Scientist: The target is a carboxypeptidase regulatory-like domain-containing protein from Planctomycetota: MSKERLEQMSGEALKELVPVSGVVKVDGAPQAGVNLYLYDEAGTREITSARTDAEGKYCWSTYQACDGLPAGSYLLAFDYIPKPRKNDTGVDLFRGKYRNPRTGKYKLTVVAGTPQTDVNYEFEMGKSK

The starting nanobody, numbered sequentially along its chain, is: EVQLQASGGGLVQPGGSLRLSCAASGITFSDYVMSWYRQAPGKQREVVATINSEGITRYQDSVEGRFTISRDMAKNTVYLQMNSLKPEDTAVYFCNAQDEYSGRDHYWGQGTQVTVSS

Here is the predicted structure of the unmutated complex.
Amino acid sequence: MSKERLEQMSGEALKELVPVSGVVKVDGAPQAGVNLYLYDEAGTREITSARTDAEGKYCWSTYQACDGLPAGSYLLAFDYIPKPRKNDTGVDLFRGKYRNPRTGKYKLTVVAGTPQTDVNYEFEMGKSK
Amino acid sequence: EVQLQASGGGLVQPGGSLRLSCAASGITFSDYVMSWYRQAPGKQREVVATINSEGITRYQDSVEGRFTISRDMAKNTVYLQMNSLKPEDTAVYFCNAQDEYSGRDHYWGQGTQVTVSS
């Protein structure tokens, strides 16, 4: 799709994007179905989200699939809620450990000019102690 | 081919209401997370509301309690009911379909302009 058509759809000039992708592992193995939530630098406004595929891979998308993000600083949050059951709001199997972007523990800096294809994360499944 | 078409935008006074519609073809909602995004001039596009294949919804904090996402499976259409509109809700609104399994397939529709102004 041409830049001009995308600008017509968005209503303004498109921002330059940097491809950003990686793998999520849980307990040492790639994990499908992990949700990634992208927030602004203050951690108060959710911009977009992504979800890992069967191989634990994810990519960020702004205008088209896997086209990346504008350069800048972002905060992240994560959860893992495998298919919620009827009458179940879904239980985050990370037990909330990674869900608050404002802790600032998970920061993403996107730098213009170079794809960032190894932005990987490693988590532990929450314990019920 | 997947096509998404958003409609229902317009000019409305603060405190007013609008209902946006997103007609989809080439997908079924059982495999997709459907979302509404918005983009104000000079700002980065942001998610407003989502509804997953199970019907579970999630909202941006700034719109929770005022906006409602819903879907009609028979019409293959997603709606955004927007109440108590504020000038800061002014934006082009887009619908999006994301494959729930891969997370890598995104489909975007043309946007619809919402303007909240006295």

Colleague: Every structure and outcome here is a computed prediction, with nothing measured in a lab.

Scientist: The first round makes R58Q and S102Y in the binder. What do the old residues touch, and what happens?

Colleague: R58, in CDR2, lies against target Y37 and forms a salt bridge with target E46, close to the like charge of target R99. S102, in CDR3, shares a backbone hydrogen bond with target D53. The pair is predicted to weaken binding greatly. No reliable pose emerges, and neither mutation can be singled out.

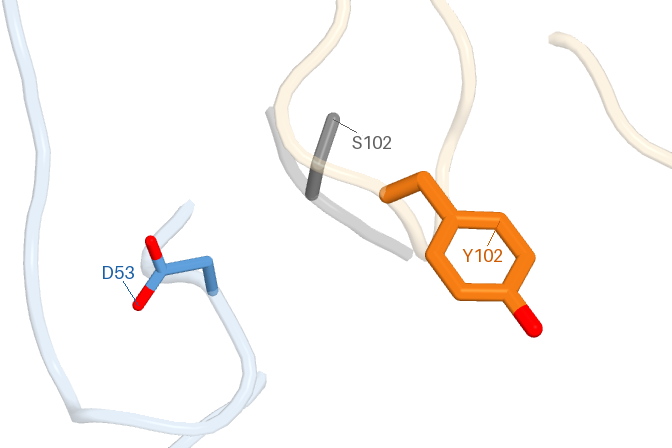
S102Y near target D53, overlaid on the starting pose, with the old side chain gray, the new one orange and the target blue. The close-ups each come from a single predicted structure, whose polar contacts are dashed; the description keeps to bonds found in a majority of the models.

Scientist: The starting design stays the parent, the best so far. How about Q98N, S102T, R104Y and H106N?

Colleague: Besides S102's backbone bond, binder H106 rests on target S61 and A65, Q98 grazes target S49 through R51, and R104 skims a patch including target D53 and C59. Binding is predicted to weaken sharply. This variant cannot be placed with confidence, so the cause stays open.

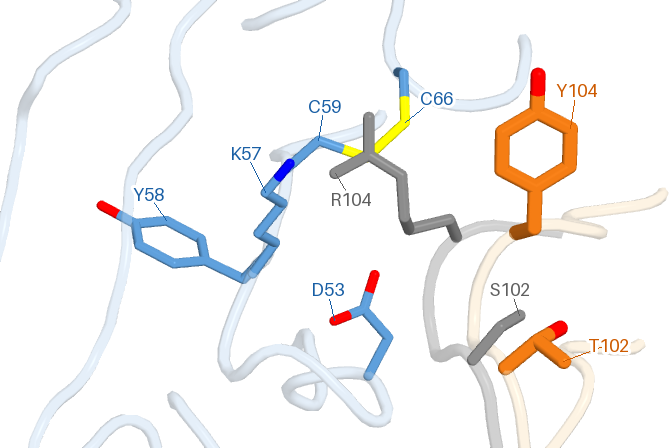
R104Y and S102T overlaid on the parent's pose, with target D53, K57, Y58, C59 and C66.

Scientist: What about S102P with G103R?

Colleague: Binder S102 has that bond to target D53, and G103 only brushes target R51. These mutations are predicted to strengthen binding, and both enter the parent. The proline sits against D53, the arginine lies along target A50 and R51 despite the like charge, and binder E100 gains a salt bridge with R51. Adding proline and removing glycine may stiffen the loop in a useful shape.

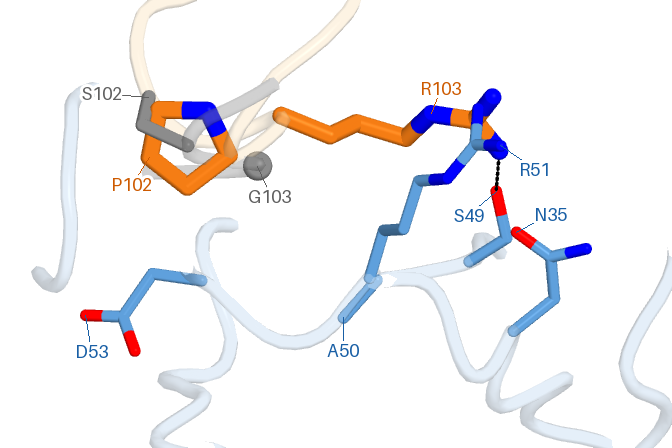
G103R and S102P with target N35, S49, A50, R51 and D53.

Scientist: On that parent, what does Y101Q do?

Colleague: The tyrosine leans on target R51. Replacing it is predicted to weaken binding substantially. Glutamine makes no lasting contact with the target, which suggests that this pose relies on a broad aromatic ring against the arginine.

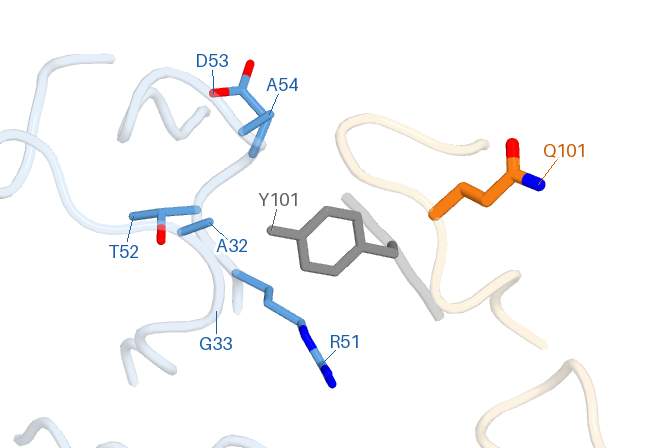
Y101Q with target A32, G33 and R51 through A54.

Scientist: And S53T together with R58Q?

Colleague: Binder S53 just reaches target K83, while R58 holds target Y37 and E46. The prediction is much weaker binding, with no dependable pose. Both rounds containing R58Q go this way, so losing the salt bridge is a plausible cause, though each includes another mutation.

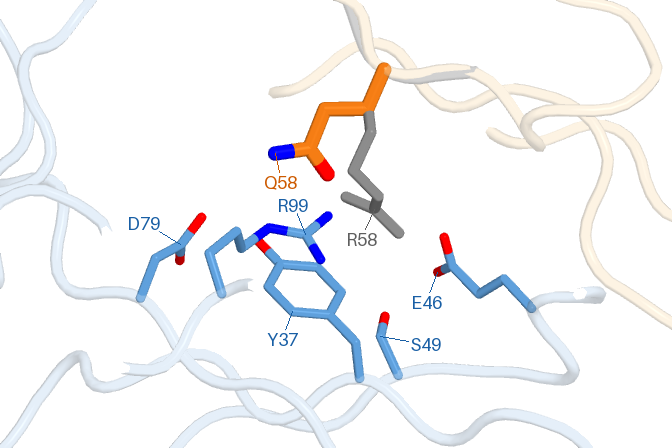
R58Q overlaid on the parent's pose, with target Y37, E46, S49, D79 and R99.

Scientist: Next come R58Y, P102I, R103E and D105S. How do they fare?

Colleague: Along with R58's contacts, these involve binder P102 on target D53, R103 on target A50 and R51, and D105 at the edge of target A65. The set is predicted to weaken binding severely, and its placement is uncertain. Tyrosine cannot form R58's salt bridge, but any of the loop mutations could also be responsible.

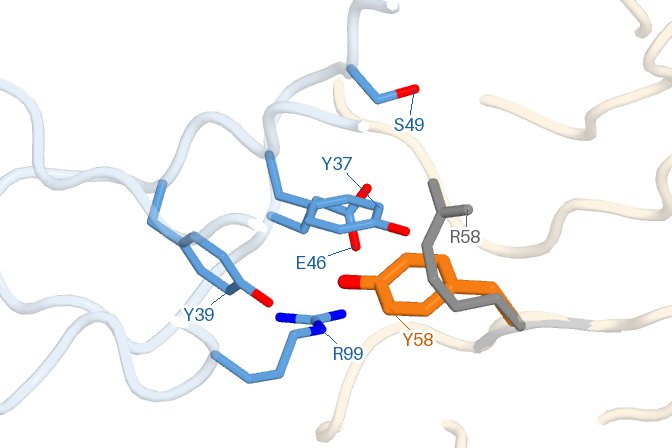
R58Y overlaid on the parent's pose, with target Y37, Y39, E46, S49 and R99.

Scientist: What happens with D105E alone?

Colleague: The aspartate hardly reaches target A65. Glutamate is predicted to strengthen binding, so it joins P102 and R103 in the parent. It settles against A65, and binder Y101 gains a hydrogen bond to the backbone of target A54. The charge is unchanged, so the gain probably comes from the extra reach and a small adjustment of the loop.

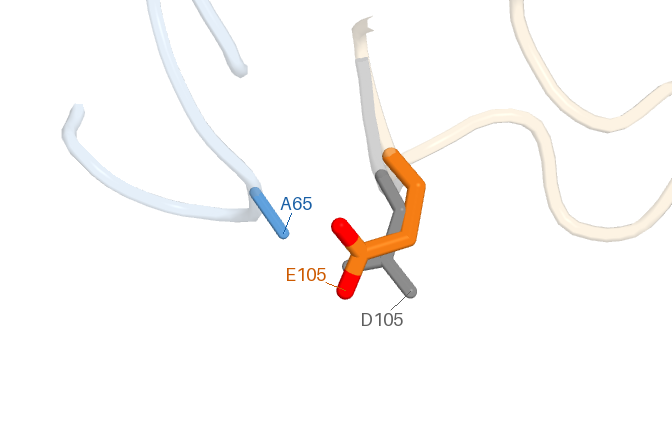
D105E with target A65.

Scientist: Over in CDR1, how does V33Q turn out?

Colleague: The valine has no consistent contact with the target. The mutation is predicted to weaken binding by a wide margin. Glutamine merely grazes target S49, and although some contacts form elsewhere, binder Y101 loses its hold on target R51, D53 and A54. The longer, polar side chain may act indirectly, by disturbing CDR3.

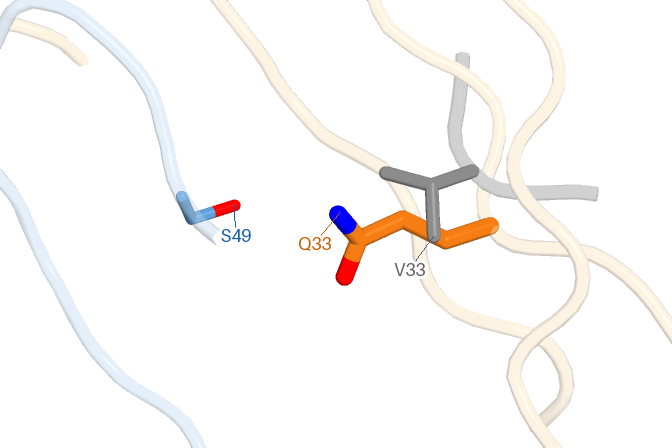
V33Q with target S49.

Scientist: And D99N, on the same parent?

Colleague: Binder D99 also lacks a steady partner on the target. Removing its charge is predicted to weaken binding greatly. Asparagine finds no partner either, while binder Y101 loses its contacts with target R51 and A54. Perhaps the aspartate helps maintain this parent's loop shape.

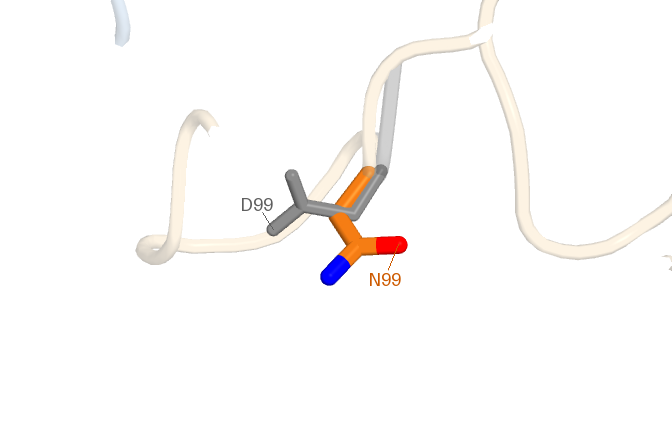
D99N, with no target residue near enough to draw.

Scientist: This round pairs E54D with P102S. What follows?

Colleague: In this parent, binder E54 only skims target P84, and P102 rests on target D53. Together the mutations are predicted to weaken binding. D54 fits against P84, but the serine just brushes target R51. Binder Y101 comes off R51, and binder F94 off target M9. Those losses may outweigh the new contacts.

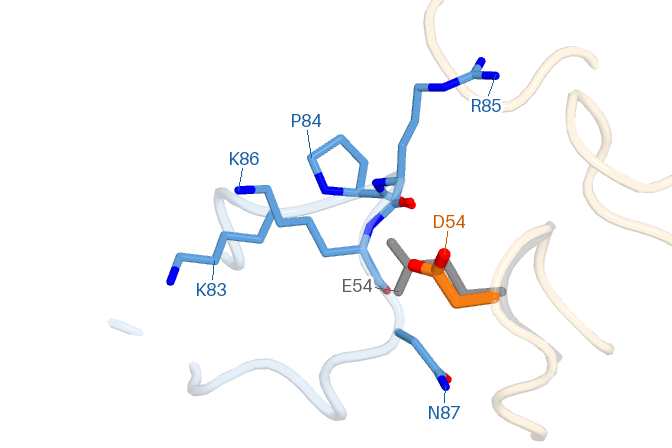
E54D with target K83, P84, R85, K86 and N87.

Scientist: What does P102S do by itself?

Colleague: It replaces the ring that lies on target D53, and it too is predicted to weaken binding. Serine makes only glancing contact with target R51, and binder Y101 lets go of target R51, D53 and A54. Proline's rigidity may be what positions the neighbouring tyrosine, so the previous result need not come from E54D.

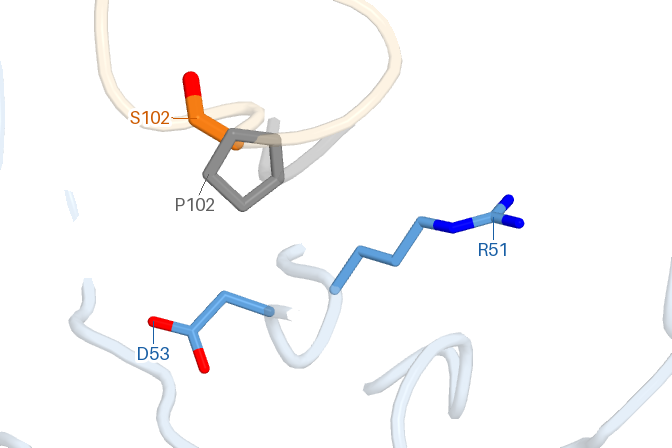
P102S with target R51 and D53.

Scientist: And P102R?

Colleague: Again the starting point is proline on target D53. This time binding is predicted to weaken a great deal. Arginine could in principle pair with that aspartate, yet it holds no steady contact, and binder Y101 loses target D53 and A54. Loop shape seems to matter more here than a complementary charge.

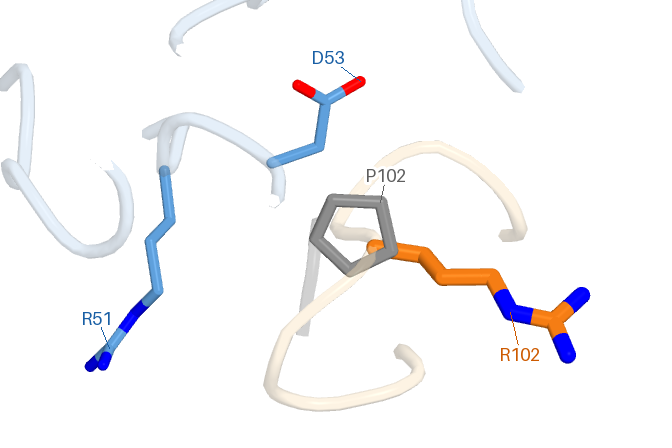
P102R with target R51 and D53.

Scientist: How do R104F and E105W fare together?

Colleague: By now binder R104 forms a salt bridge with target D53, hydrogen bonds with target K57 and S61, and lies against target C59 and C66. Binder E105 touches target A65. The aromatic pair is predicted to weaken binding drastically, leaving no trustworthy pose. Lost polar bonds or added bulk could each explain it.

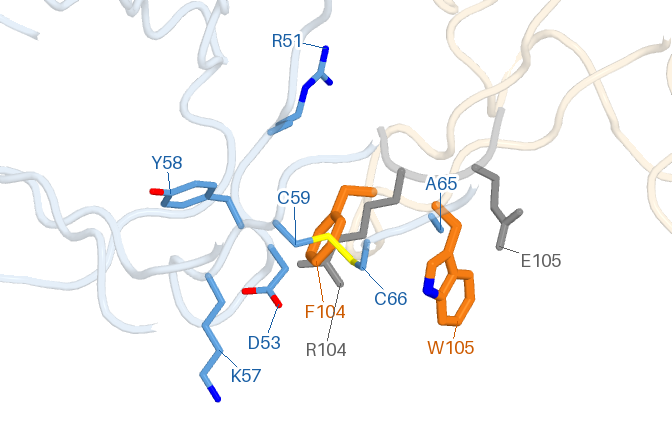
R104F and E105W with target R51, D53, K57, Y58, C59, A65 and C66.

Scientist: What about R58G, E100K, Y101Q and R103S?

Colleague: Binder R58 pairs with target E46, and E100 with target R51. Binder Y101 contacts target R51, D53 and A54, while R103 lies on R51 and hydrogen bonds to target N35. Far weaker binding is predicted, with no convincing placement. Likely contributors are the two lost salt bridges, a lysine facing positive R51, and Y101Q, which is already costly alone.

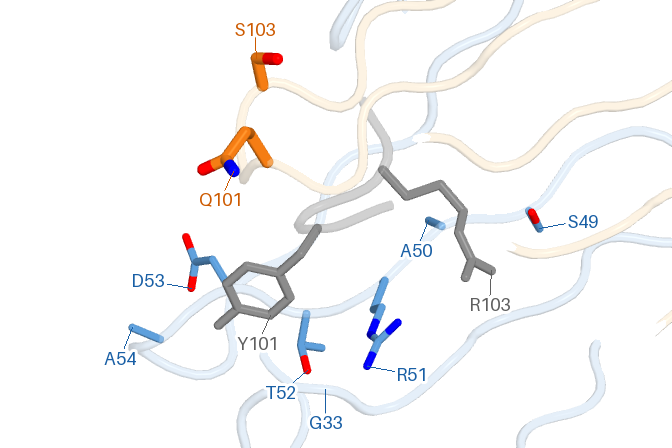
R103S and Y101Q overlaid on the parent's pose, with target G33 and S49 through A54.

Scientist: And V33Q, E54D, D99N and P102S in one round?

Colleague: Binder V33 and D99 have no steady target contact, E54 skims target P84, and P102 sits on target D53. The combination is predicted to strengthen binding and becomes the parent, even though V33Q, D99N and P102S each lose alone, and E54D loses alongside P102S.

The pose shifts. D54 meets P84, Q33 grazes target S49, and N99 and S102 have no lasting target contact. Binder Y101 leaves target R51 and D53, and E100 loses its salt bridge. In exchange, the binder's framework gains contacts: Y37 and V47 press on target T48, and binder R45 hydrogen bonds to the backbone of target T62. Mutations that unsettle the old arrangement may together permit another, though the contacts don't show which are needed.

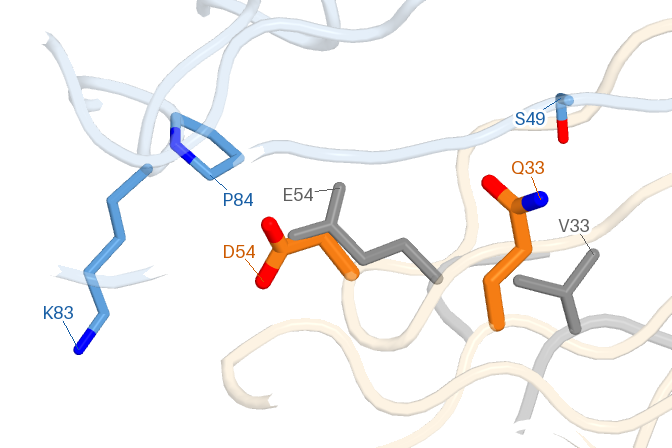
E54D and V33Q with target S49, K83 and P84.

Scientist: Which design is best overall?

Colleague: That one. It carries V33Q, E54D, D99N, G103R and D105E, with position 102 back to serine. It is predicted to bind far more strongly than the start, with a confidently modelled interface. Its sequence is: EVQLQASGGGLVQPGGSLRLSCAASGITFSDYQMSWYRQAPGKQREVVATINSDGITRYQDSVEGRFTISRDMAKNTVYLQMNSLKPEDTAVYFCNAQNEYSRREHYWGQGTQVTVSS

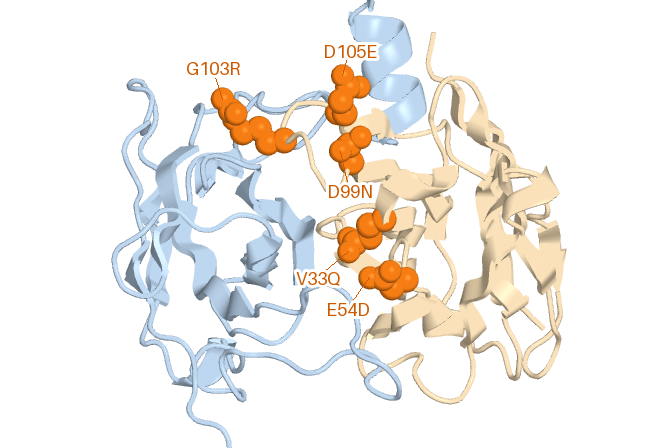
The whole final complex, with the target pale blue, the binder pale orange and side chains that differ from the start as orange spheres.

Scientist: So what does this target want from a binder?

Colleague: The predictions favor a broad interface, much of it carried by the framework. Binder Y37 and V47 cover target T48, Q39 hydrogen bonds to target E12, and binder E46 pairs with target R45. The binder's aromatic F94 covers target M9 through G11, and W108 covers target S61 through Y63. No round tests alternatives at these positions.

In CDR2, they favor keeping arginine at 58 against target Y37 and E46, although it is only ever replaced alongside other mutations. Binder D54 rests on target P84, and I56 on target T89 and G90. In CDR3, they favor glutamate at 100 beside target R51, histidine at 106 on target S61 and A65, and arginine at 103, which ends up forming a salt bridge with target D53 and lying along target K57 through C59. Glutamate is preferred to aspartate at 105, at least in the earlier pose.

The predictions argue against stripping the charged contacts or putting bulky aromatics at 104 and 105 together. Tyrosine at 101 and proline at 102 matter in the earlier pose, but the final one does without the proline and without the tyrosine's packing on target R51 and D53. A mutation that is unfavorable alone can therefore belong to a favored combination when the pose changes.